# Tuning a minibinder against a bacterial phosphoesterase

The target is the bacterial phosphoesterase HXTX: MEDPIILTLKLDEESARFFDEQRSLYFPKERNYLQAHLTLFHHLPPQHFEQIHEEISLQSQQQETMLLEVSEVKMIGRGVAYKLHSEKLLQLHRHLQHTWQDWLIPQDKQKLWPHITVQNKVPPDLAKELHKALSAAFVPFNASGVGLQLWAYKGGPWELLEFVEFKQ

The starting binder has 78 residues: MSITVEEFNAAVKNSPELRAKAKAFAEKNGMPFDADSEDLFHALFGGADPFDPDDIEKYRLLASGGSAEALADYFDNR

Predicted starting complex, target first:
């Protein structure tokens, strides 16, 4: 496999449906190839797929379902995202960053800023209006992280390679 | 070698010239600016995608280590 690998956190079904609906409403339709997602790593080396899969399997066997707080609505310049909080997620991410440190692109070396994008690639005024509207109605709520997904980047769409469920 | 949110904020906070450029950039682009928060960093880089041609310059800025000169050039030309 030569396609770069993306790693995401999978949310519980109800939360995933909420964010997918938001994305369906606000993301430009001609650019909306993906469901809503919480990315942990944007570019992992495909030649190490087996090692990556083994490591996330080991970590998932030790990780219970994560409580996540959806805490804010944030601007991302030309769009809007929901920000999430979870100390468990940050700990898992730091561990994987350390384990894979020689493979990481600059963006994947950053401290994780957990977020789920529902709008991107729009004019800034549209993003500002959406941020204002969503913020005015926003009340923090909870979601759950239930596992990890590996994807192949196919030039726009992603192809699901594996799902590894957290410990029950 | 990439710029952290802490390094970015320190660079912008500690240079009146860079702070003025960052504020002007943020206003032009409809982004938040508060010299004491991480909001501009996340508005710039939170949605950046290494595979998206539209994000190439953001990615290059991260990879550059974010010197004051690199930041000023980015803000002035966007």

The site combines nonpolar side chains, including the target's Ile76, Pro106, Trp113 and Tyr153, with polar Gln107 and Gln110 and positively charged Arg31, Lys74 and Lys121. The binder meets it mainly with helices 3 and 4 and the loop between them.

All structures and binding effects here are computed rather than measured, so they may be mistaken. Each mutant is compared with the parent sequence, meaning the best design so far.

## 1. Positions 9 and 46

The first mutant changes asparagine 9 to glutamine and glycine 46 to alanine. Asn9 has no lasting target contact, while Gly46's backbone hydrogen-bonds to the target's His115.

The predicted interaction benefits, and this becomes the parent sequence. Ala46 rests against the target's Trp113, and binder Leu62 gains contact with Pro106. Since Gln9 stays uninvolved, alanine's methyl group is the likelier contributor, though it is not tested alone.

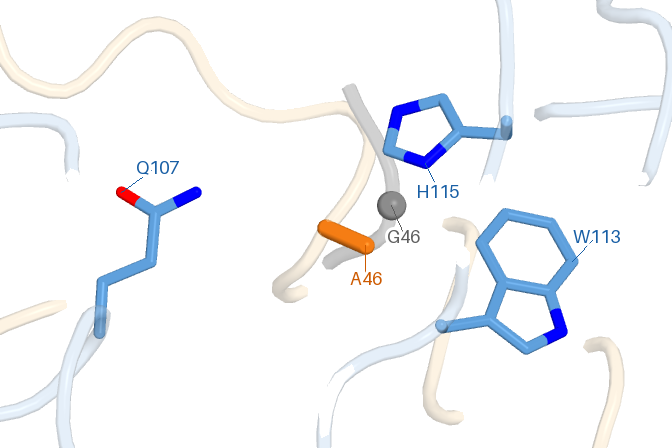
Glycine 46 to alanine near the target's Gln107, Trp113 and His115, with the old side chain gray, the new orange and target residues blue. Dashes in these pictures mark polar contacts in a single prediction; the discussion ignores those that don't recur across predictions.

## 2. Positions 51 and 63

Here we change phenylalanine 51 to isoleucine and alanine 63 to glycine. Phe51 sits in the loop against the target's Pro4, Ile6 and Tyr153; Ala63, in helix 4, touches Pro106.

Predicted affinity is lower than the parent's. Ile51 reaches only Tyr153, Gly63 merely grazes Pro106, and binder Leu62 loses that proline. Both smaller residues give up nonpolar contact, so either could be responsible.

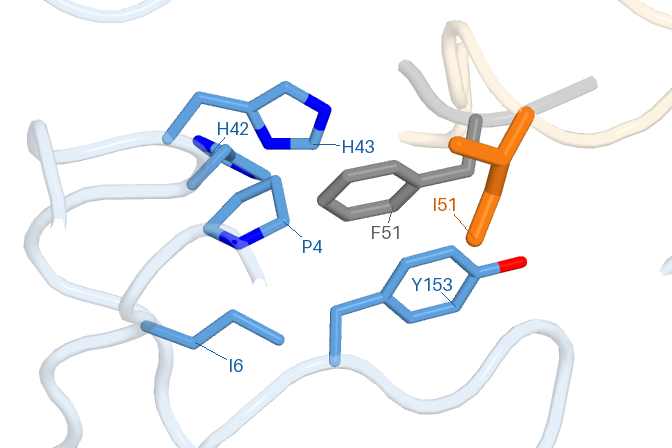
Phenylalanine 51 to isoleucine near the target's Pro4, Ile6 and Tyr153.

## 3. Position 42

This mutant changes the binder's histidine 42 to glutamate, replacing a helix 3 ring that leans on the target's Trp113.

It is predicted to lower affinity sharply. No reliable binding pose emerges, so new contacts cannot be described. A carboxylate is plausibly a poor substitute for a ring beside tryptophan.

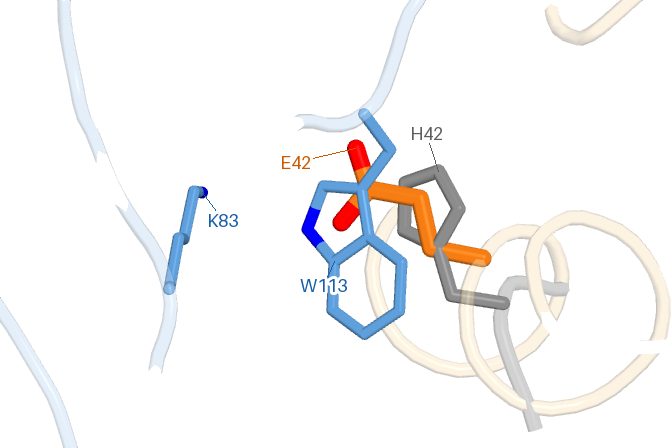
Histidine 42 to glutamate near the target's Lys83 and Trp113.

## 4. Position 62

Next comes leucine 62 to arginine. From helix 4, the leucine touches the target's Pro106, Gln107 and Gln110.

The modelled interaction suffers. The binder shifts, its Met31 meets the target's Met75, and Arg62 finds no stable partner. A long, charged side chain probably fits badly here.

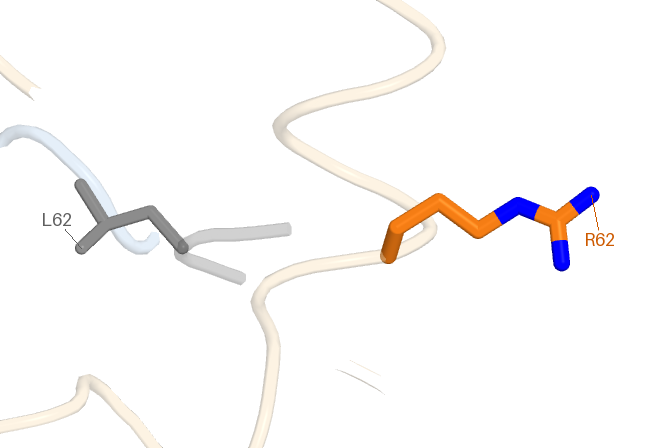
Leucine 62 to arginine, with the old binder overlaid on the new pose and no target residue close enough to draw.

## 5. Position 63

We change alanine 63 to glutamate, at the contact with the target's Pro106.

Affinity appears lower than the parent's in the prediction. Both position 63 and neighboring Leu62 lose the proline, as in the glycine-containing mutant. This spot seems to favor a small nonpolar side chain.

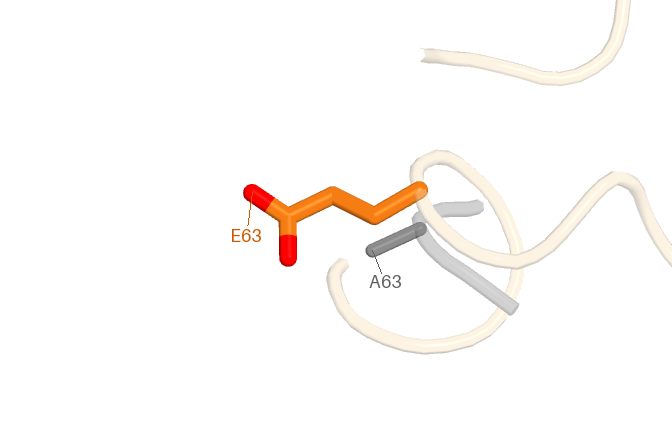
Alanine 63 to glutamate, with the old binder overlaid on the new pose and no target residue near enough to show.

## 6. Positions 39 and 46

This mutant pairs aspartate 39 to asparagine with alanine 46 to glycine. Both lie in helix 3, where Asp39 forms a salt bridge with the target's Lys74 and Ala46 touches Trp113.

The pair is predicted to be strongly affinity-lowering. Neutral Asn39 manages only a hydrogen bond to Lys74, and Gly46 returns to bonding with His115. Losing the charge pair and the methyl contact may both matter.

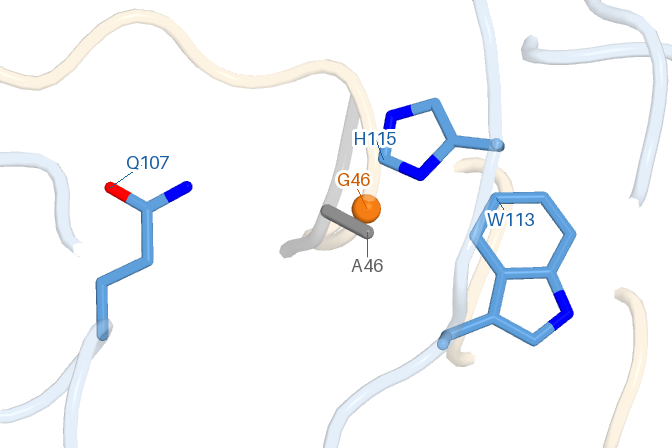
Alanine 46 to glycine near the target's Gln107, Trp113 and His115.

## 7. Position 51

Now we try phenylalanine 51 to aspartate, replacing the ring that meets the target's Pro4, Ile6 and Tyr153.

The computed interaction weakens. Asp51 hydrogen-bonds to Tyr153 but leaves the other two, while helix 3 rearranges its contacts around the target's Ile76. The polar bond apparently cannot replace the ring's broad surface.

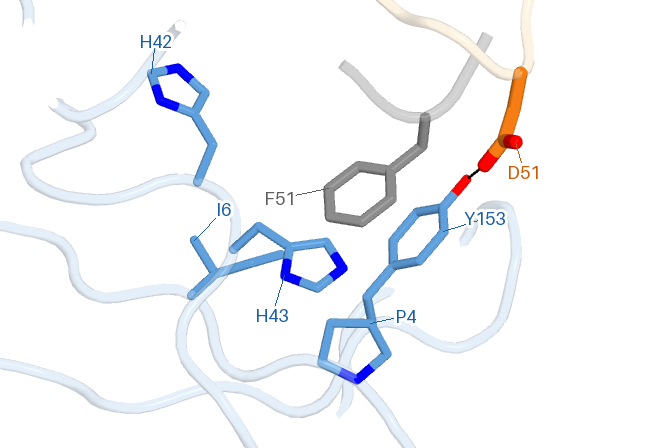
Phenylalanine 51 to aspartate near the target's Pro4, Ile6 and Tyr153.

## 8. Positions 47 and 51

The mutations are glycine 47 to serine and phenylalanine 51 to tyrosine. Gly47's backbone hydrogen-bonds to the target's Asn120, while Phe51 covers Pro4, Ile6 and Tyr153.

Predicted affinity is higher, and both mutations join the parent sequence. Ser47 only brushes the target's Ile76, Gln107 and Asn120. Tyr51 lies against the target's Pro4, His43 and Tyr153 and hydrogen-bonds to His43. Keeping a ring while adding a hydroxyl plausibly helps, although serine may share the credit.

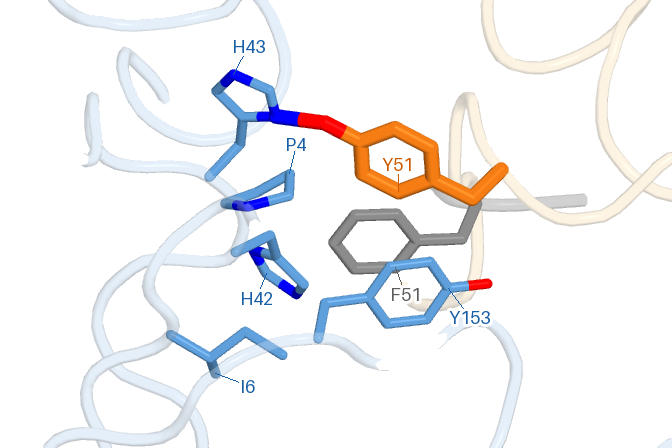
Phenylalanine 51 to tyrosine near the target's Pro4, His43 and Tyr153.

## 9. Positions 29 and 51

We combine asparagine 29 to phenylalanine with tyrosine 51 to serine. Asn29, in helix 2, skims the target's Gly77 and Pro124; Tyr51 engages Pro4, His43 and Tyr153.

The prediction marks this mutant as strongly affinity-lowering. Phe29 settles against Pro124, but Ser51 hardly reaches Tyr153. Ring loss is the likely cause, consistent with the other nonaromatic residues tried at 51.

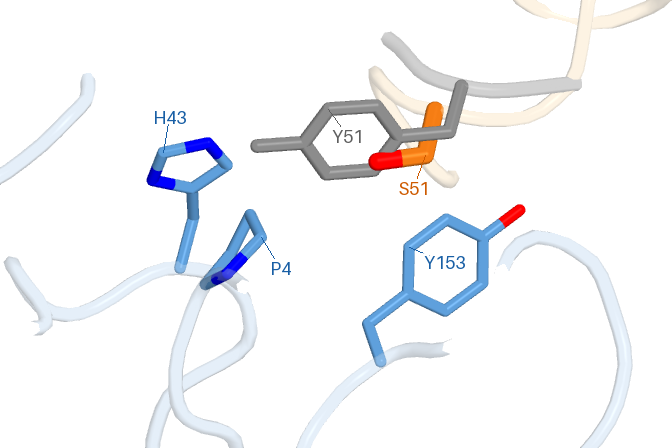
Tyrosine 51 to serine near the target's Pro4, His43 and Tyr153.

## 10. Positions 41 and 48

This mutant changes phenylalanine 41 to glutamine and alanine 48 to glutamine. Phe41, in helix 3, contacts the target's Gln110, and the loop backbone at Ala48 hydrogen-bonds to Gln107.

The predicted interaction suffers badly, and no trustworthy pose remains. Ring loss at 41 or crowding at 48 could contribute, but contacts cannot settle it.

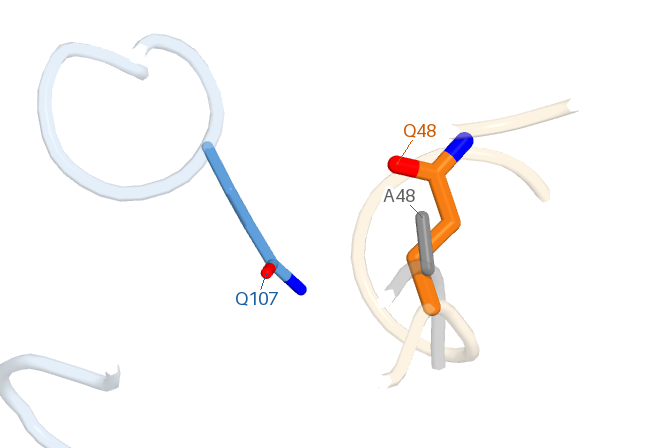
Alanine 48 to glutamine near the target's Gln107.

## 11. Position 59

Here the mutation is tyrosine 59 to leucine, in helix 4, where the tyrosine rests on the target's Pro106.

Modelled affinity is much higher, making this the new parent sequence. Leu59 lies against Gln107 instead. Binder Ser2 loses a hydrogen bond to Pro106, but Ser47, Pro50 and Tyr51 gain contact with the target's Ile76, His42 and Ile6, respectively. The smaller side chain may let the whole binder sit more snugly.

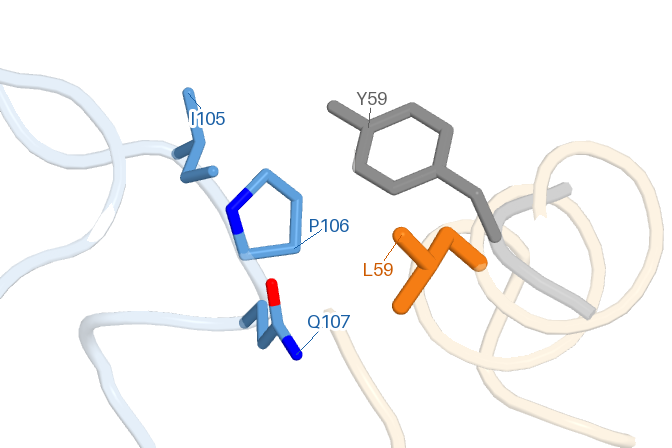
Tyrosine 59 to leucine near the target's Ile105, Pro106 and Gln107.

## 12. Positions 41 and 48

We try phenylalanine 41 to valine with alanine 48 to glycine, again altering contacts with the target's Gln110 and Gln107, respectively.

A large drop in affinity is predicted. Gly48 keeps its backbone bond, but Val41 loses Gln110. Other contacts reshuffle, with binder His42 losing a hydrogen bond to the target's Trp113. Phe41's ring may help position helix 3, though glycine's flexibility could also hurt.

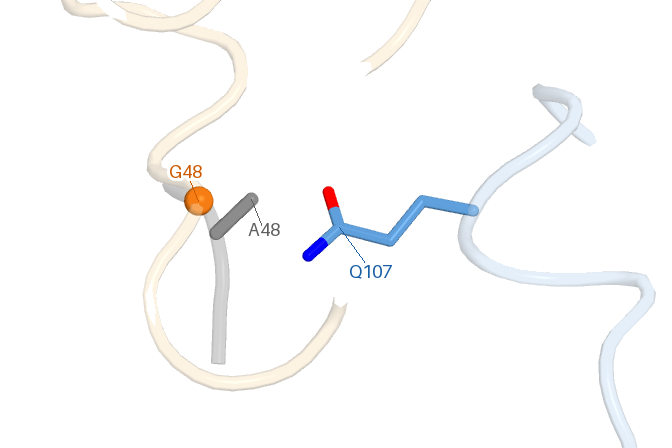
Alanine 48 to glycine near the target's Gln107.

## 13. Positions 48 and 55

This time alanine 48 to glycine accompanies aspartate 55 to tyrosine. Ala48's backbone bonds to the target's Gln107, and Asp55, in helix 4, pairs with Lys121.

The computed interaction suffers. Gly48 retains its bond, while Tyr55 trades the salt bridge for packing and hydrogen bonding with Gln107. Binder Phe45 loses its backbone bond to that glutamine. A looser loop or competition around Gln107 might explain the decline.

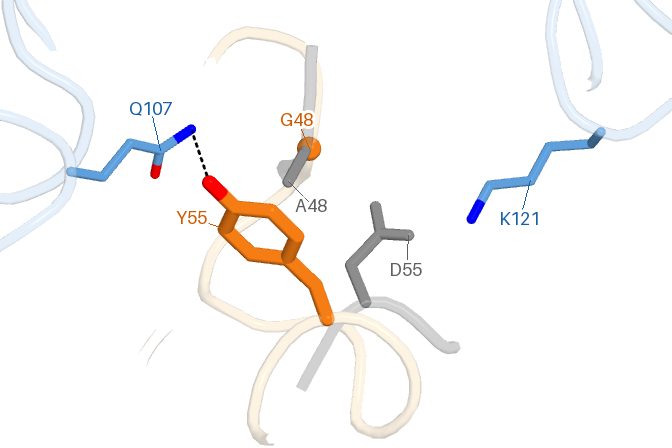
Alanine 48 to glycine and aspartate 55 to tyrosine near the target's Gln107 and Lys121.

## 14. Positions 29 and 48

The mutations are asparagine 29 to tyrosine and alanine 48 to threonine. Asn29 lightly touches the target's Gly77 and Pro124, while Ala48 bonds to Gln107.

Expected affinity falls below the parent's. Tyr29 spreads over the target's Gly77, Arg78 and Pro124, and Thr48 keeps the backbone bond, though binder Phe45 loses its own to Gln107. These contacts do not clearly explain the result.

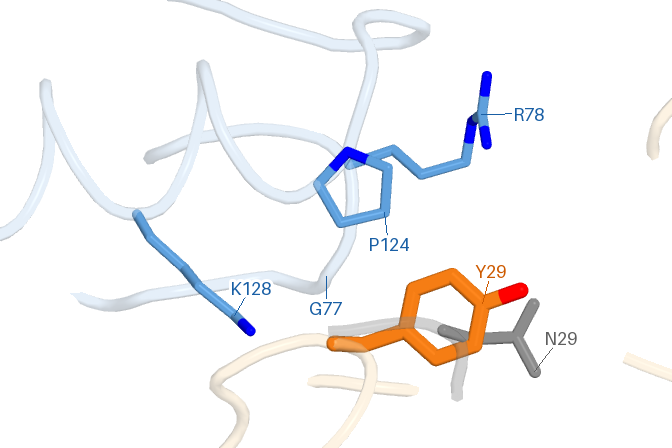
Asparagine 29 to tyrosine near the target's Gly77, Arg78 and Pro124.

## 15. Positions 52 and 55

We change aspartate 52 to glutamate and aspartate 55 to tyrosine. Both aspartates form salt bridges with the target's Lys121.

The mutant is predicted to roughly preserve affinity, and the parent stays. Glu52 has no lasting partner, and Tyr55 turns to Gln107. Binder Asp49 takes over Lys121, perhaps compensating. Tyr55 is thus tolerated here, which casts some suspicion on Gly48 in mutant 13.

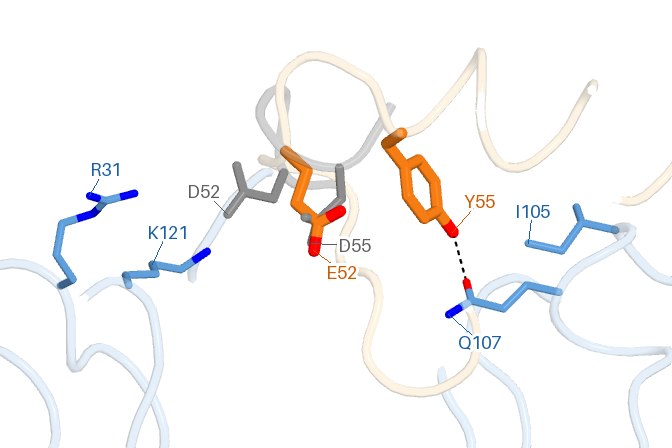
Aspartate 52 to glutamate and aspartate 55 to tyrosine near the target's Arg31, Gln107 and Lys121.

## 16. Positions 54 and 62

This mutant makes two helix 4 changes, aspartate 54 to asparagine and leucine 62 to alanine. Asp54 pairs with the target's Arg31, and Leu62 touches Gln107 and Gln110.

The modelled interaction is essentially unaffected, so the parent is retained. Neither new residue holds a contact, and binder Asp55 loses its bridge to Lys121. These contacts seem dispensable, suggesting that arginine at 62 hurt through its bulk or charge.

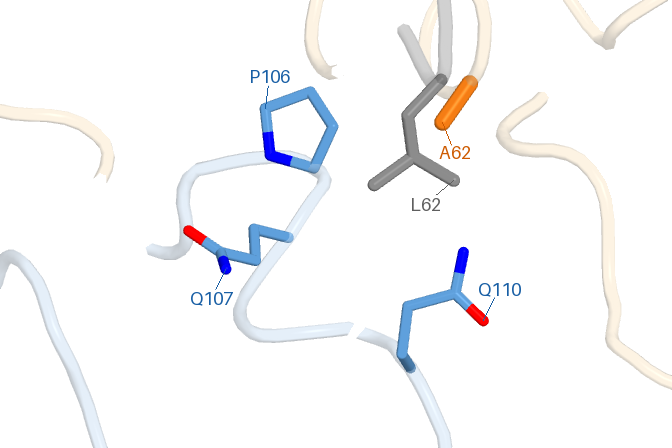
Leucine 62 to alanine near the target's Pro106, Gln107 and Gln110.

## 17. Positions 31 and 59

We pair methionine 31 to glutamate with leucine 59 to tryptophan. Met31, in a loop, lies on the target's Gly77, and Leu59 on Gln107.

Predicted affinity is far lower. Glu31 only grazes the target's Ile76 and Gly77, while Trp59 moves to Ile105. As with tyrosine, a large ring at 59 may hinder seating, though the new charge at 31 could also be costly.

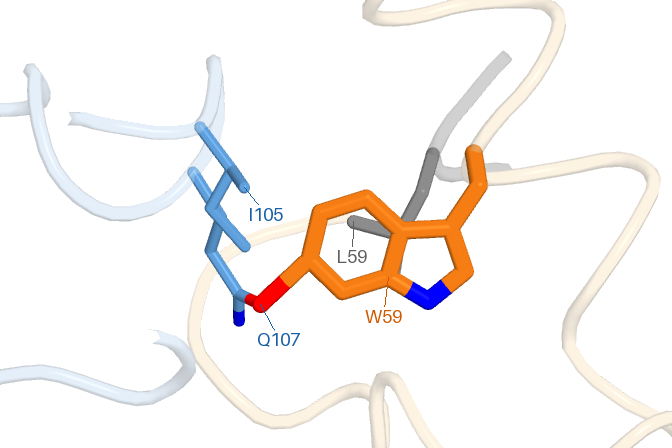
Leucine 59 to tryptophan near the target's Ile105 and Gln107.

## 18. Positions 42 and 45

The mutations, both in helix 3, are histidine 42 to tyrosine and phenylalanine 45 to methionine. His42 packs against and hydrogen-bonds to the target's Trp113; Phe45's backbone bonds to Gln107.

The pair is predicted to lower affinity. Met45 keeps its bond and adds packing on Gln107 and Gln110. Tyr42 still touches Trp113 without hydrogen bonding, and binder Tyr51 loses its bond to the target's His43. Those losses may outweigh the added packing.

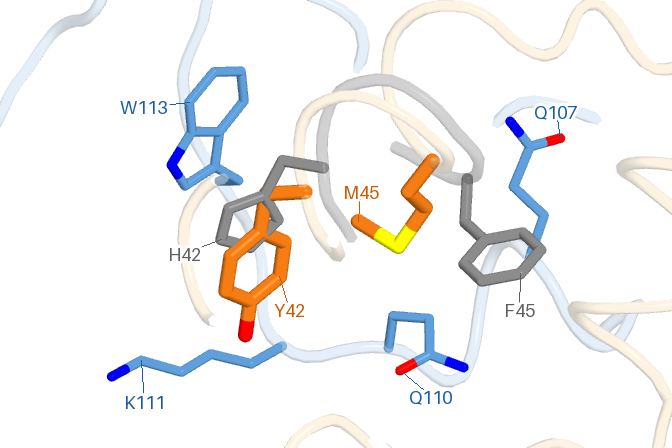
Histidine 42 to tyrosine and phenylalanine 45 to methionine near the target's Gln107, Gln110 and Trp113.

## What this target wants

The best design is mutant 11, which carries Gln9, Ala46, Ser47, Tyr51 and Leu59. It has a confidently modelled interface and is predicted to bind far better than the start.

Its sequence is: MSITVEEFQAAVKNSPELRAKAKAFAEKNGMPFDADSEDLFHALFASADPYDPDDIEKLRLLASGGSAEALADYFDNR

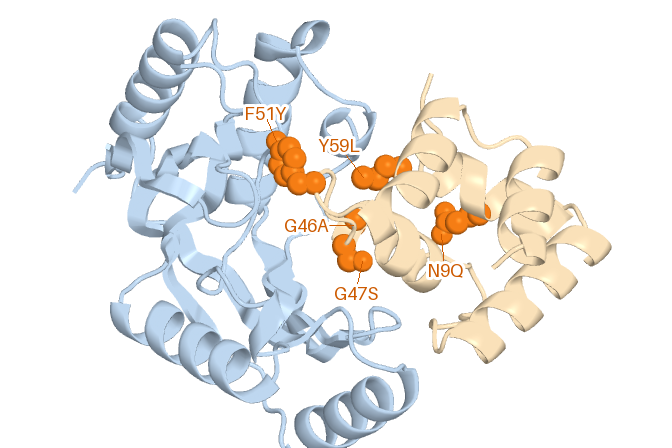
The final complex, with the target pale blue, the binder pale orange and side chains that differ from the start as orange spheres.

The predictions favor an aromatic ring at binder position 51, probably best as tyrosine, against the target's Pro4, Ile6, His43 and Tyr153. They favor leucine over large rings at 59 beside Gln107, histidine at 42 against Trp113, and alanine at 63 against Pro106.

Evidence from paired mutations also supports the binder's Ala46 against Trp113, Phe41 against Gln110, Ala48 beside Gln107 and Asp39 opposite Lys74. The salt bridges from binder positions 52, 54 and 55 look more negotiable.

The changes to avoid, by these predictions, are removing the ring at 51 and placing glutamate at 42 or 63 or arginine at 62. Added rings at 29 make more contact, but neither mutant carrying one is predicted to improve.